How does a nanobody grip a surface where greasy side chains on β-strands sit beside loops full of polar and charged groups? It has to cover the former without stranding the latter away from water or a partner. The target posing this problem is the molybdopterin synthase sulfur carrier subunit from Acidobacteriota.

Target sequence: MRVTVQFFARLRELAGCSSWTCEIADGATVADVWQAAEQQFPAIAAMAGRVSCAVNADFGRMNAVVHDGDEVAFLPPVSGGSATERD

Starting nanobody: QLQLQESGPGLVKPSETLSLTCTVSGGSISSPSSLWGWIRQPPGKGLEWIGHIFSDGQTLYNPSLENRVTISVDTSKNQFSLKLSSVTAADTAVYYCARLRFDLRRQEEGYVRGQGTLVTVSS

Co-folded model of the target and the binder:
Amino acid sequence: MRVTVQFFARLRELAGCSSWTCEIADGATVADVWQAAEQQFPAIAAMAGRVSCAVNADFGRMNAVVHDGDEVAFLPPVSGGSATERD
Amino acid sequence: QLQLQESGPGLVKPSETLSLTCTVSGGSISSPSSLWGWIRQPPGKGLEWIGHIFSDGQTLYNPSLENRVTISVDTSKNQFSLKLSSVTAADTAVYYCARLRFDLRRQEEGYVRGQGTLVTVSS
Repeated sequence: MRVTVQFFARLRELAGCSSWTCEIADGATVADVWQAAEQQFPAIAAMAGRVSCAVNADFGRMNAVVHDGDEVAFLPPVSGGSATERD
Repeated sequence: QLQLQESGPGLVKPSETLSLTCTVSGGSISSPSSLWGWIRQPPGKGLEWIGHIFSDGQTLYNPSLENRVTISVDTSKNQFSLKLSSVTAADTAVYYCARLRFDLRRQEEGYVRGQGTLVTVSS
């Protein structure tokens, strides 16, 4: 199955892209998608254990099952008062 | 307009528990598109992420603090809270509550932060 991975903030910089199409086994979890993303973009491993995830615009858990065509977002933790991200 | 307001004691004795509440107005704490978090800034240092709570009550904590941190939500009061146990002088900081959200279509993220409240740990 295919899911669309979106990287936000520092993760976008570490991955070198904002979006990536992930081909993964049926029944995979968000954690499995993260592991696949680490293999493709090794630099994101610096943020392992500190990222938030969302499926189809709803924040969720790393153990959530994903489905074909889902959008999976990864975001780093809240970190700055003067961040360059949009409000 | 979303607003976040920290409340709680400004002075806590060593070994006791620091307890803060964030009151959310202009939006719902139950929104699944938002995370609710705590950050702090010790005097003369950078911001440190403490943890956050999901709309379903799951938490993710900074590993350096996880043994002492509890974040909880009270949906009936539209509030979430921080408890930090066994405090020392190193826990003196300005504490902020915050909301993180994102927009998949615009590929953008943003946060709203409260004004902050100083908590001093002192005898």

All structures and outcomes here come from computation, not from experiment. Residues are numbered sequentially along each chain, with no antibody numbering scheme. Each variant changes the binder and is compared with the baseline, the best design up to that point.

## Variant 1

Problem: Binder F54, in CDR2, rests on target F59 and G60, while E108, in CDR3, grazes target F8 and R86. What is F54Y/E108D likely to do to binding?

Solution: Likely nothing, so the baseline stays. Y54 keeps the same contacts, D108 forms a salt bridge with target R86, and binder L104 reaches target Q6. Tyrosine preserves the aromatic ring, but the added contacts bring no predicted gain.

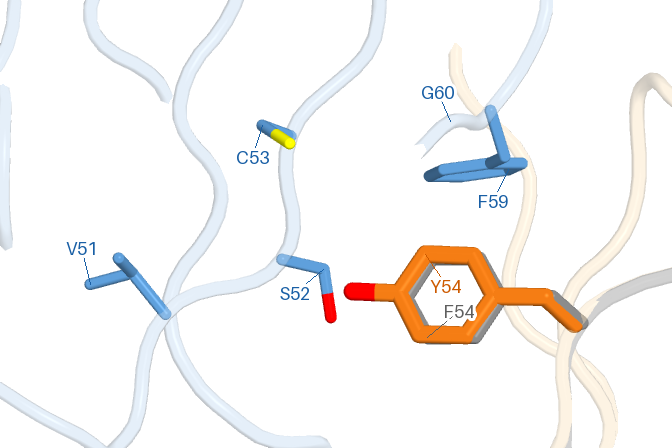
F54Y near target S52, F59 and G60, with the old side chain gray, the new one orange and target residues blue. Each close-up shows one of several predicted models, with close polar atoms joined by dashes; a bond that most other predictions lack is treated as absent in the text.

## Variant 2

Problem: In CDR3, L104 lies against target F8, N56, A57 and E71, and E109 touches target F8 and A9 while pairing with R12. Is it true, as a colleague thinks, that L104V/E109F binds more poorly than the baseline?

Solution: Yes, the prediction agrees, and the pair is dropped. No reliable bound structure emerges. Shortening the leucine or losing the salt bridge could each be responsible.

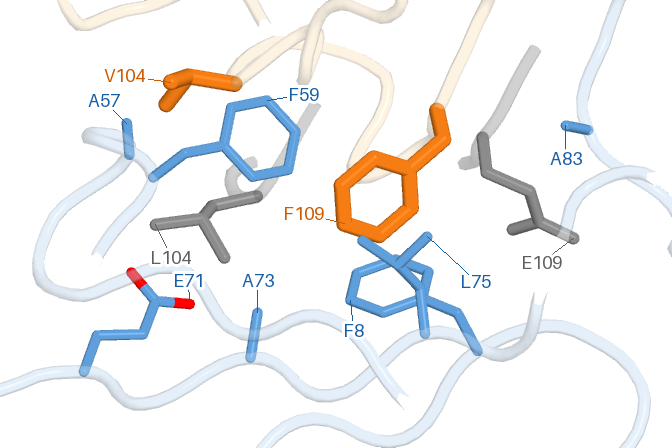
L104V/E109F with target F8, A57, F59, E71 and L75.

## Variant 3

Problem: Binder L35, in CDR1, leans on target F59. Would you expect L35I to help the binder engage the target?

Solution: No, predicted engagement seems unaffected, and L35 stays. Isoleucine, similarly sized and nonpolar, still meets target F59. Binder F54 loses contact with target G60, and binder Q107 its hydrogen bond to target S18, at no evident cost.

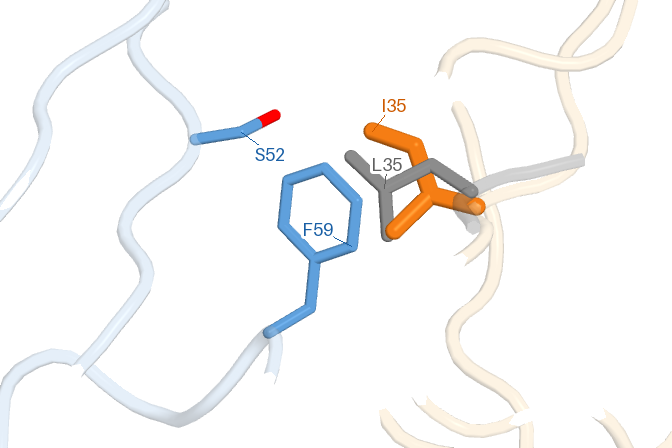
L35I beside target S52 and F59.

## Variant 4

Problem: Binder L35 touches target F59, and binder E109 contacts target F8, A9 and R12. What is L35H/E109N likely to do to binding?

Solution: Likely diminish it, so neither change is kept. The binder cannot be placed with confidence. One change makes a greasy contact more polar and the other removes the charge facing target R12, so either may matter.

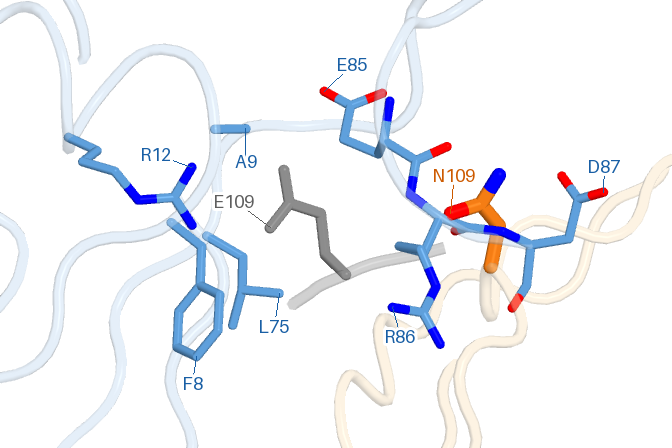
E109N, laid onto the baseline's pose, near target F8, A9 and R12.

## Variant 5

Problem: Binder S34, in CDR1, only brushes target F59. A colleague suspects that S34L binds more poorly than the baseline. Do you agree?

Solution: No, predicted binding is comparable, and S34 remains. Leucine also just skims target F59, while binder F54 loses its contact with target G60. The larger side chain apparently finds little to cover.

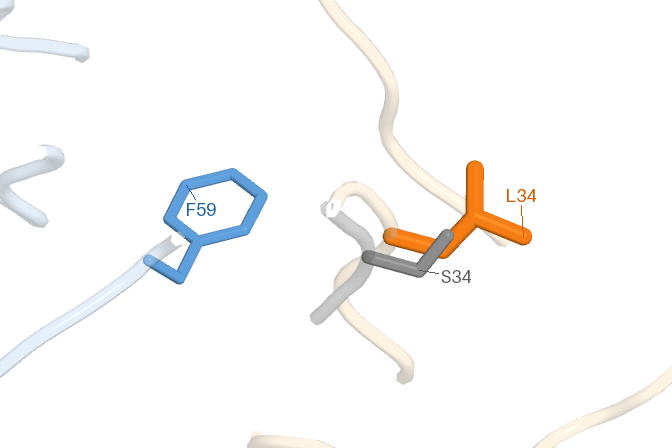
S34L beside target F59.

## Variant 6

Problem: Binder Y111, in CDR3, lies against target loop residues V78, G80 and A83. Would you expect Y111N to help engagement?

Solution: No, it should hinder engagement, and tyrosine stays. The modelled complex is too uncertain to give contacts. A small polar amide may be a poor match for this largely nonpolar stretch.

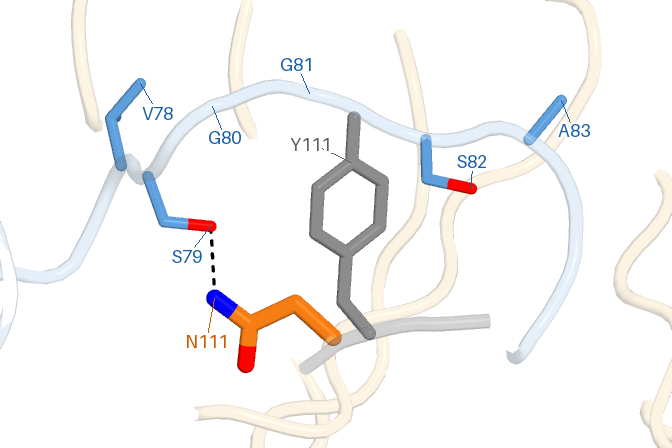
Y111N with target V78, G80 and A83.

## Variant 7

Problem: Binder F102, in CDR3, sits among target F8, A54, A57, F59, A73 and L75, and binder Y111 covers target V78, G80 and A83. What is F102I/Y111A likely to do to binding?

Solution: Likely nothing, and the baseline holds. I102 retains target F8, A57 and L75, while A111 makes no lasting contact. Neither ring seems essential in this pairing, which suggests that the trouble with Y111N is polarity more than lost bulk.

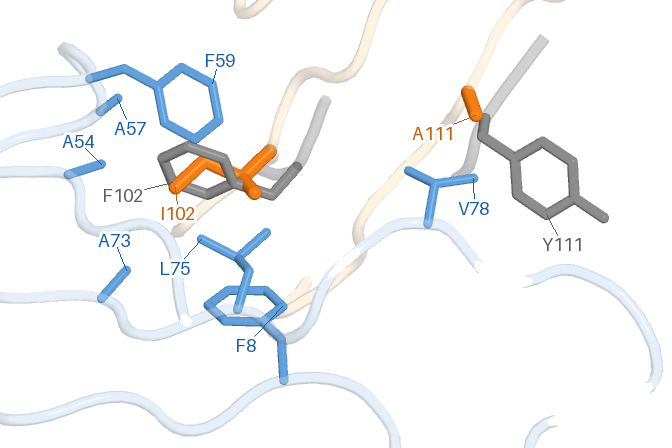
F102I/Y111A with target F8, A57, F59, L75 and V78.

## Variant 8

Problem: Binder Q107, in CDR3, hydrogen-bonds to target S18 and, through its backbone, to target R12. Is a colleague right that Q107E binds more poorly than the baseline?

Solution: Yes, weaker binding is predicted, so Q107 stays. No dependable pose is found. Since glutamate has nearly the same shape, the likely cause is the new charge or the loss of the amide's hydrogen-bond donor.

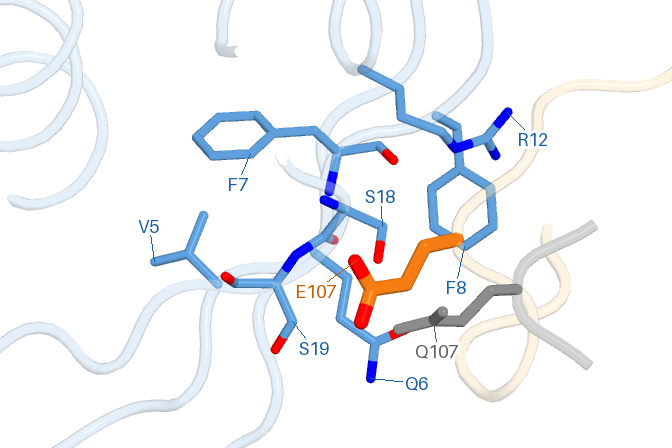
Q107E, overlaid on the baseline's pose, near target Q6, F8, R12 and S18.

## Variant 9

Problem: Binder Q58, in CDR2, rests against target R61, and binder Y111 against target V78, G80 and A83. Would you expect Q58S/Y111D to help the binder engage?

Solution: No, it should hinder engagement, and the pair is set aside. The binder's placement is uncertain. Aspartate at 111 fits the idea that polar groups are unwelcome there, though Q58S may contribute.

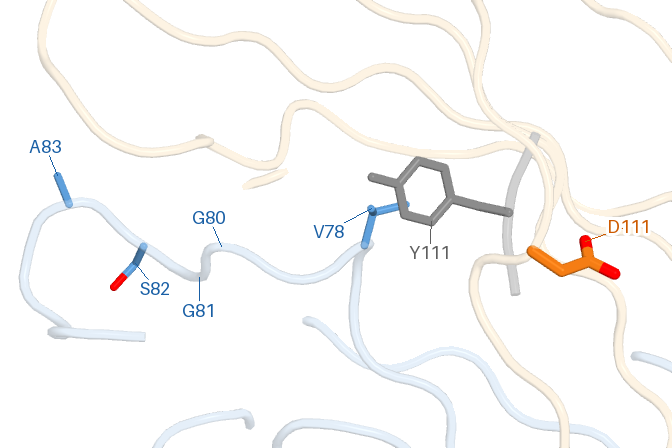
Y111D near target V78, G80 and A83.

## Variant 10

Problem: Binder E109 touches target F8 and A9 and forms a salt bridge with R12, while its CDR3 neighbor G110 has no steady partner. What is E109L/G110Y likely to do to binding?

Solution: Likely enhance it, and this becomes the baseline. L109 now meets target F59 and A83, with a backbone-to-backbone hydrogen bond to T84, and Y110 lies against target R86. Binder D103 gains a salt bridge to that arginine, and binder Y111 reaches target T84.

Framework W49 shifts from target P77 to V78, while binder F102 and L104 lose target A54 and F8, respectively. CDR3 seems to settle against the target's C-terminal tail, though neither change can take the credit alone.

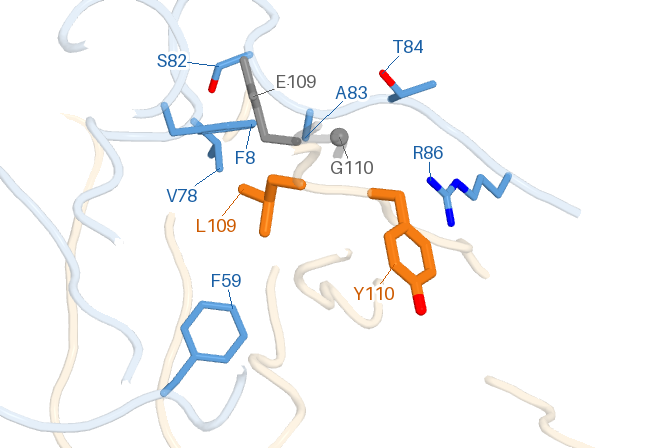
E109L/G110Y with target F59, A83, T84 and R86.

## Variant 11

Problem: Binder F102 now contacts target F8, F59, A73 and L75. A colleague thinks F102N binds more poorly than the baseline. What is your opinion?

Solution: It is predicted to bind far more strongly, and it becomes the baseline. N102 touches target F8, A57 and F59 and hydrogen-bonds to the backbone of A57. Binder L104 gains contact with target F8 and E71, and binder Q107 with target S18. The amide probably satisfies a backbone group amid the greasy side chains, and its smaller size may let neighbors sit closer. Shrinking alone may not suffice, since F102I/Y111A gives no gain.

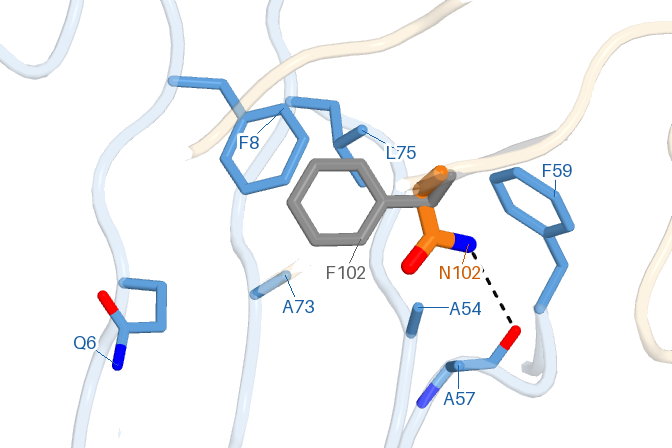
F102N among target F8, A57, F59, A73 and L75.

## Variant 12

Problem: Binder D103, in CDR3, forms a salt bridge with target R86. Would you expect D103L to help engagement?

Solution: No, it should hinder engagement greatly, so D103 stays. Leucine only grazes target F8 and R86. Binder L100, L104 and R105 gain contacts with target V78, A73 and E71, respectively, but these apparently cannot replace the charge pair.

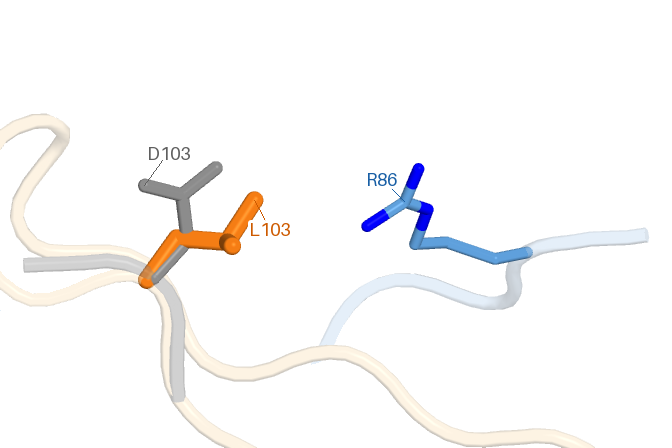
D103L beside target R86.

## Variant 13

Problem: Binder S34 still makes only glancing contact with target F59. What is S34F likely to do to binding?

Solution: Likely diminish it, and serine is kept. The ring hardly reaches target F59. Binder S33 gains a hydrogen bond to target D58, and binder Y110 and V112 meet target T84 and D87, but binder D103 and E108 both lose salt bridges to target R86. As leucine is tolerated here on the earlier baseline, the bulkier ring may act indirectly by shifting the binder.

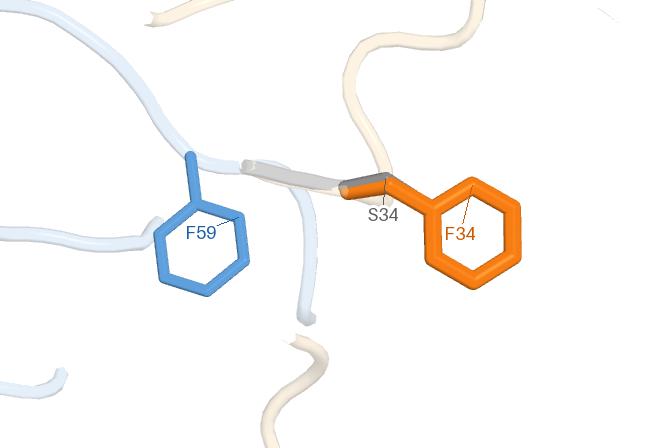
S34F beside target F59.

## Variant 14

Problem: Binder R101, in CDR3, scarcely contacts target F59. Is it true, as a colleague believes, that R101N binds more poorly than the baseline?

Solution: Yes, predicted binding is far weaker, so R101 remains. No trustworthy pose results, and the arginine's faint contact does not explain the loss. It may help hold CDR3 in shape.

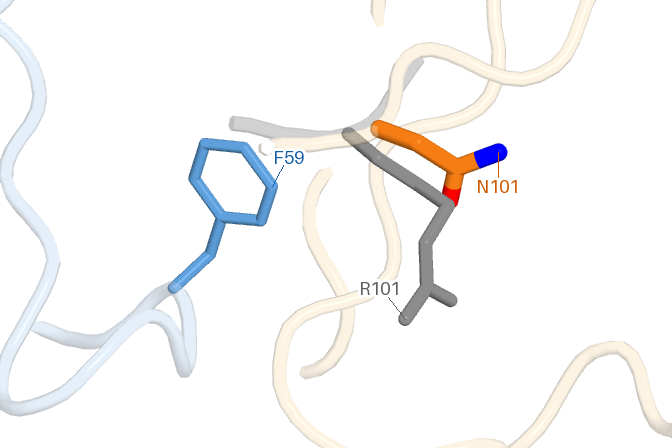
R101N, placed on the baseline's pose, near target F59.

## Variant 15

Problem: In CDR2, F54 rests on target F59, and L60 brushes target S52. Would you expect F54L/L60N to help the binder engage?

Solution: Yes, it should help, and both changes join the baseline. L54 keeps the contact with target F59, N60 lightly touches target R50, S52 and P77, and binder Q58 gains a hydrogen bond to the backbone of target G60. A smaller residue at 54 may let CDR2 approach, or asparagine may suit the partly polar rim; the effects are not separated.

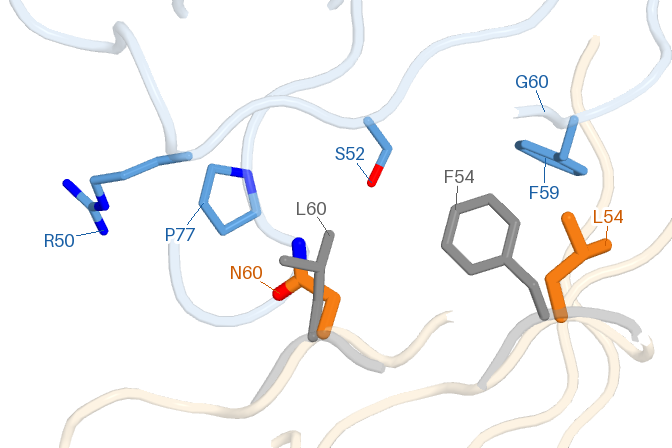
F54L/L60N with target R50, S52, F59, G60 and P77.

## Variant 16

Problem: Binder L54 touches target F59. Binder L109 nestles against target F59, L75 and A83, and its backbone bonds to that of T84. What is L54Y/L109N likely to do to binding?

Solution: Likely diminish it sharply, so the baseline stands. No convincing complex emerges. Tyrosine at 54 is tolerated in variant 1, so suspicion falls on the polar amide in the greasy surroundings of 109, though the pair cannot prove it.

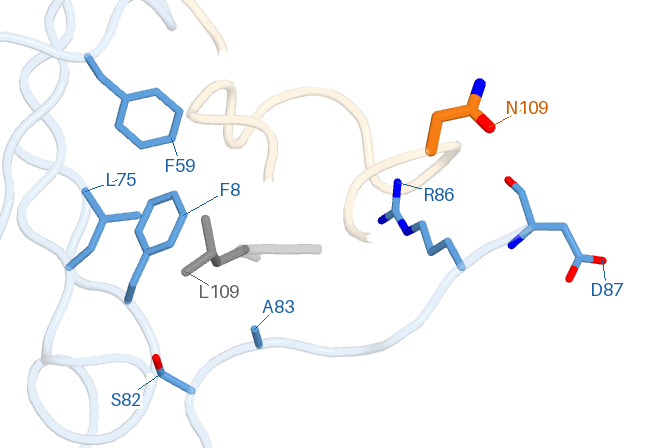
L109N, laid onto the baseline's pose, near target F59, L75 and A83.

## Variant 17

Problem: In CDR3, L100 skims target F59, V78 and A83, while L104 lies against target F8, N56, A57 and E71. A colleague expects L100M/L104S to bind more poorly than the baseline. Is that so?

Solution: Yes, far more poorly by prediction, and the pair is discarded. The bound arrangement is unresolved. Both variants that shorten L104 lose ground, suggesting that its reach matters, although each carries a second change.

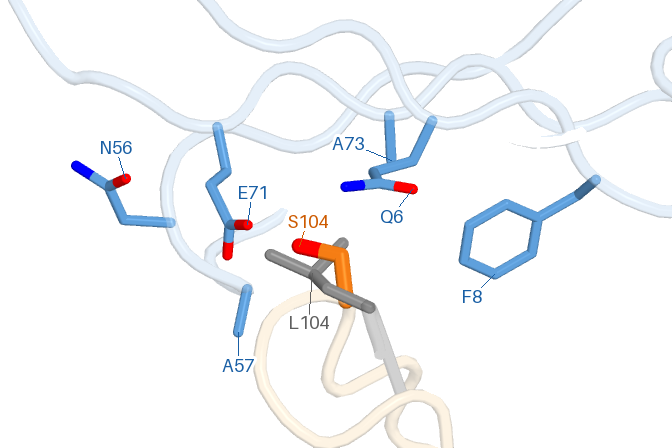
L104S, overlaid on the baseline's pose, near target F8, N56, A57 and E71.

## What this target asks of a binder

The best design carries F54L/L60N/F102N/E109L/G110Y. It is predicted to bind far better than the start, and its interface is modelled with confidence.

Final sequence: QLQLQESGPGLVKPSETLSLTCTVSGGSISSPSSLWGWIRQPPGKGLEWIGHILSDGQTNYNPSLENRVTISVDTSKNQFSLKLSSVTAADTAVYYCARLRNDLRRQELYYVRGQGTLVTVSS

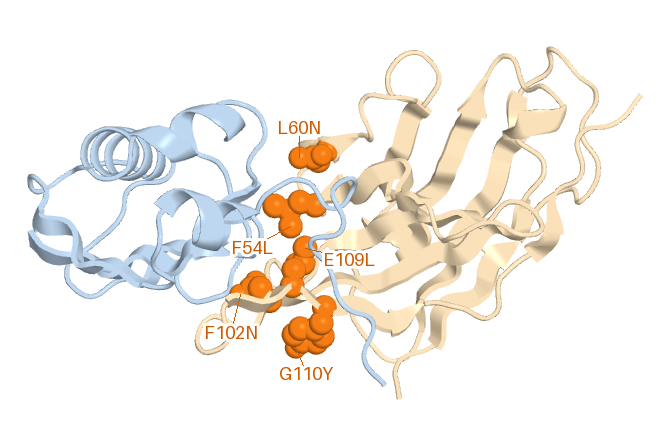
The final complex, with the target pale blue, the binder pale orange and side chains that differ from the start as orange spheres.

The predictions favor an interface carried mainly by CDR3. Around target F8, F59 and L75, they favor leucines at binder positions 104 and 109, with an asparagine at 102 that bonds to the backbone of target A57. Binder Q107 adds hydrogen bonds to target Q6 and R12. Along the target's tail, acidic binder residues at 103 and 108 pair with R86, binder Y110 lies against that arginine, and the backbones of binder L109 and Y111 bond to target T84.

Outside CDR3, the favored design sets leucines at 35 and 54 against target F59, with asparagine at 60 on the rim. Binder D56 pairs with target R61, and binder Q58 bonds to the backbone of target G60.

The predictions argue against removing the binder's charge at 103, replacing R101 or Y111 with asparagine, making 107 acidic or putting phenylalanine at 34. Less certainly, because the evidence comes from paired changes, they also disfavor a shorter side chain at 104, asparagine or phenylalanine at 109, and aspartate at 111.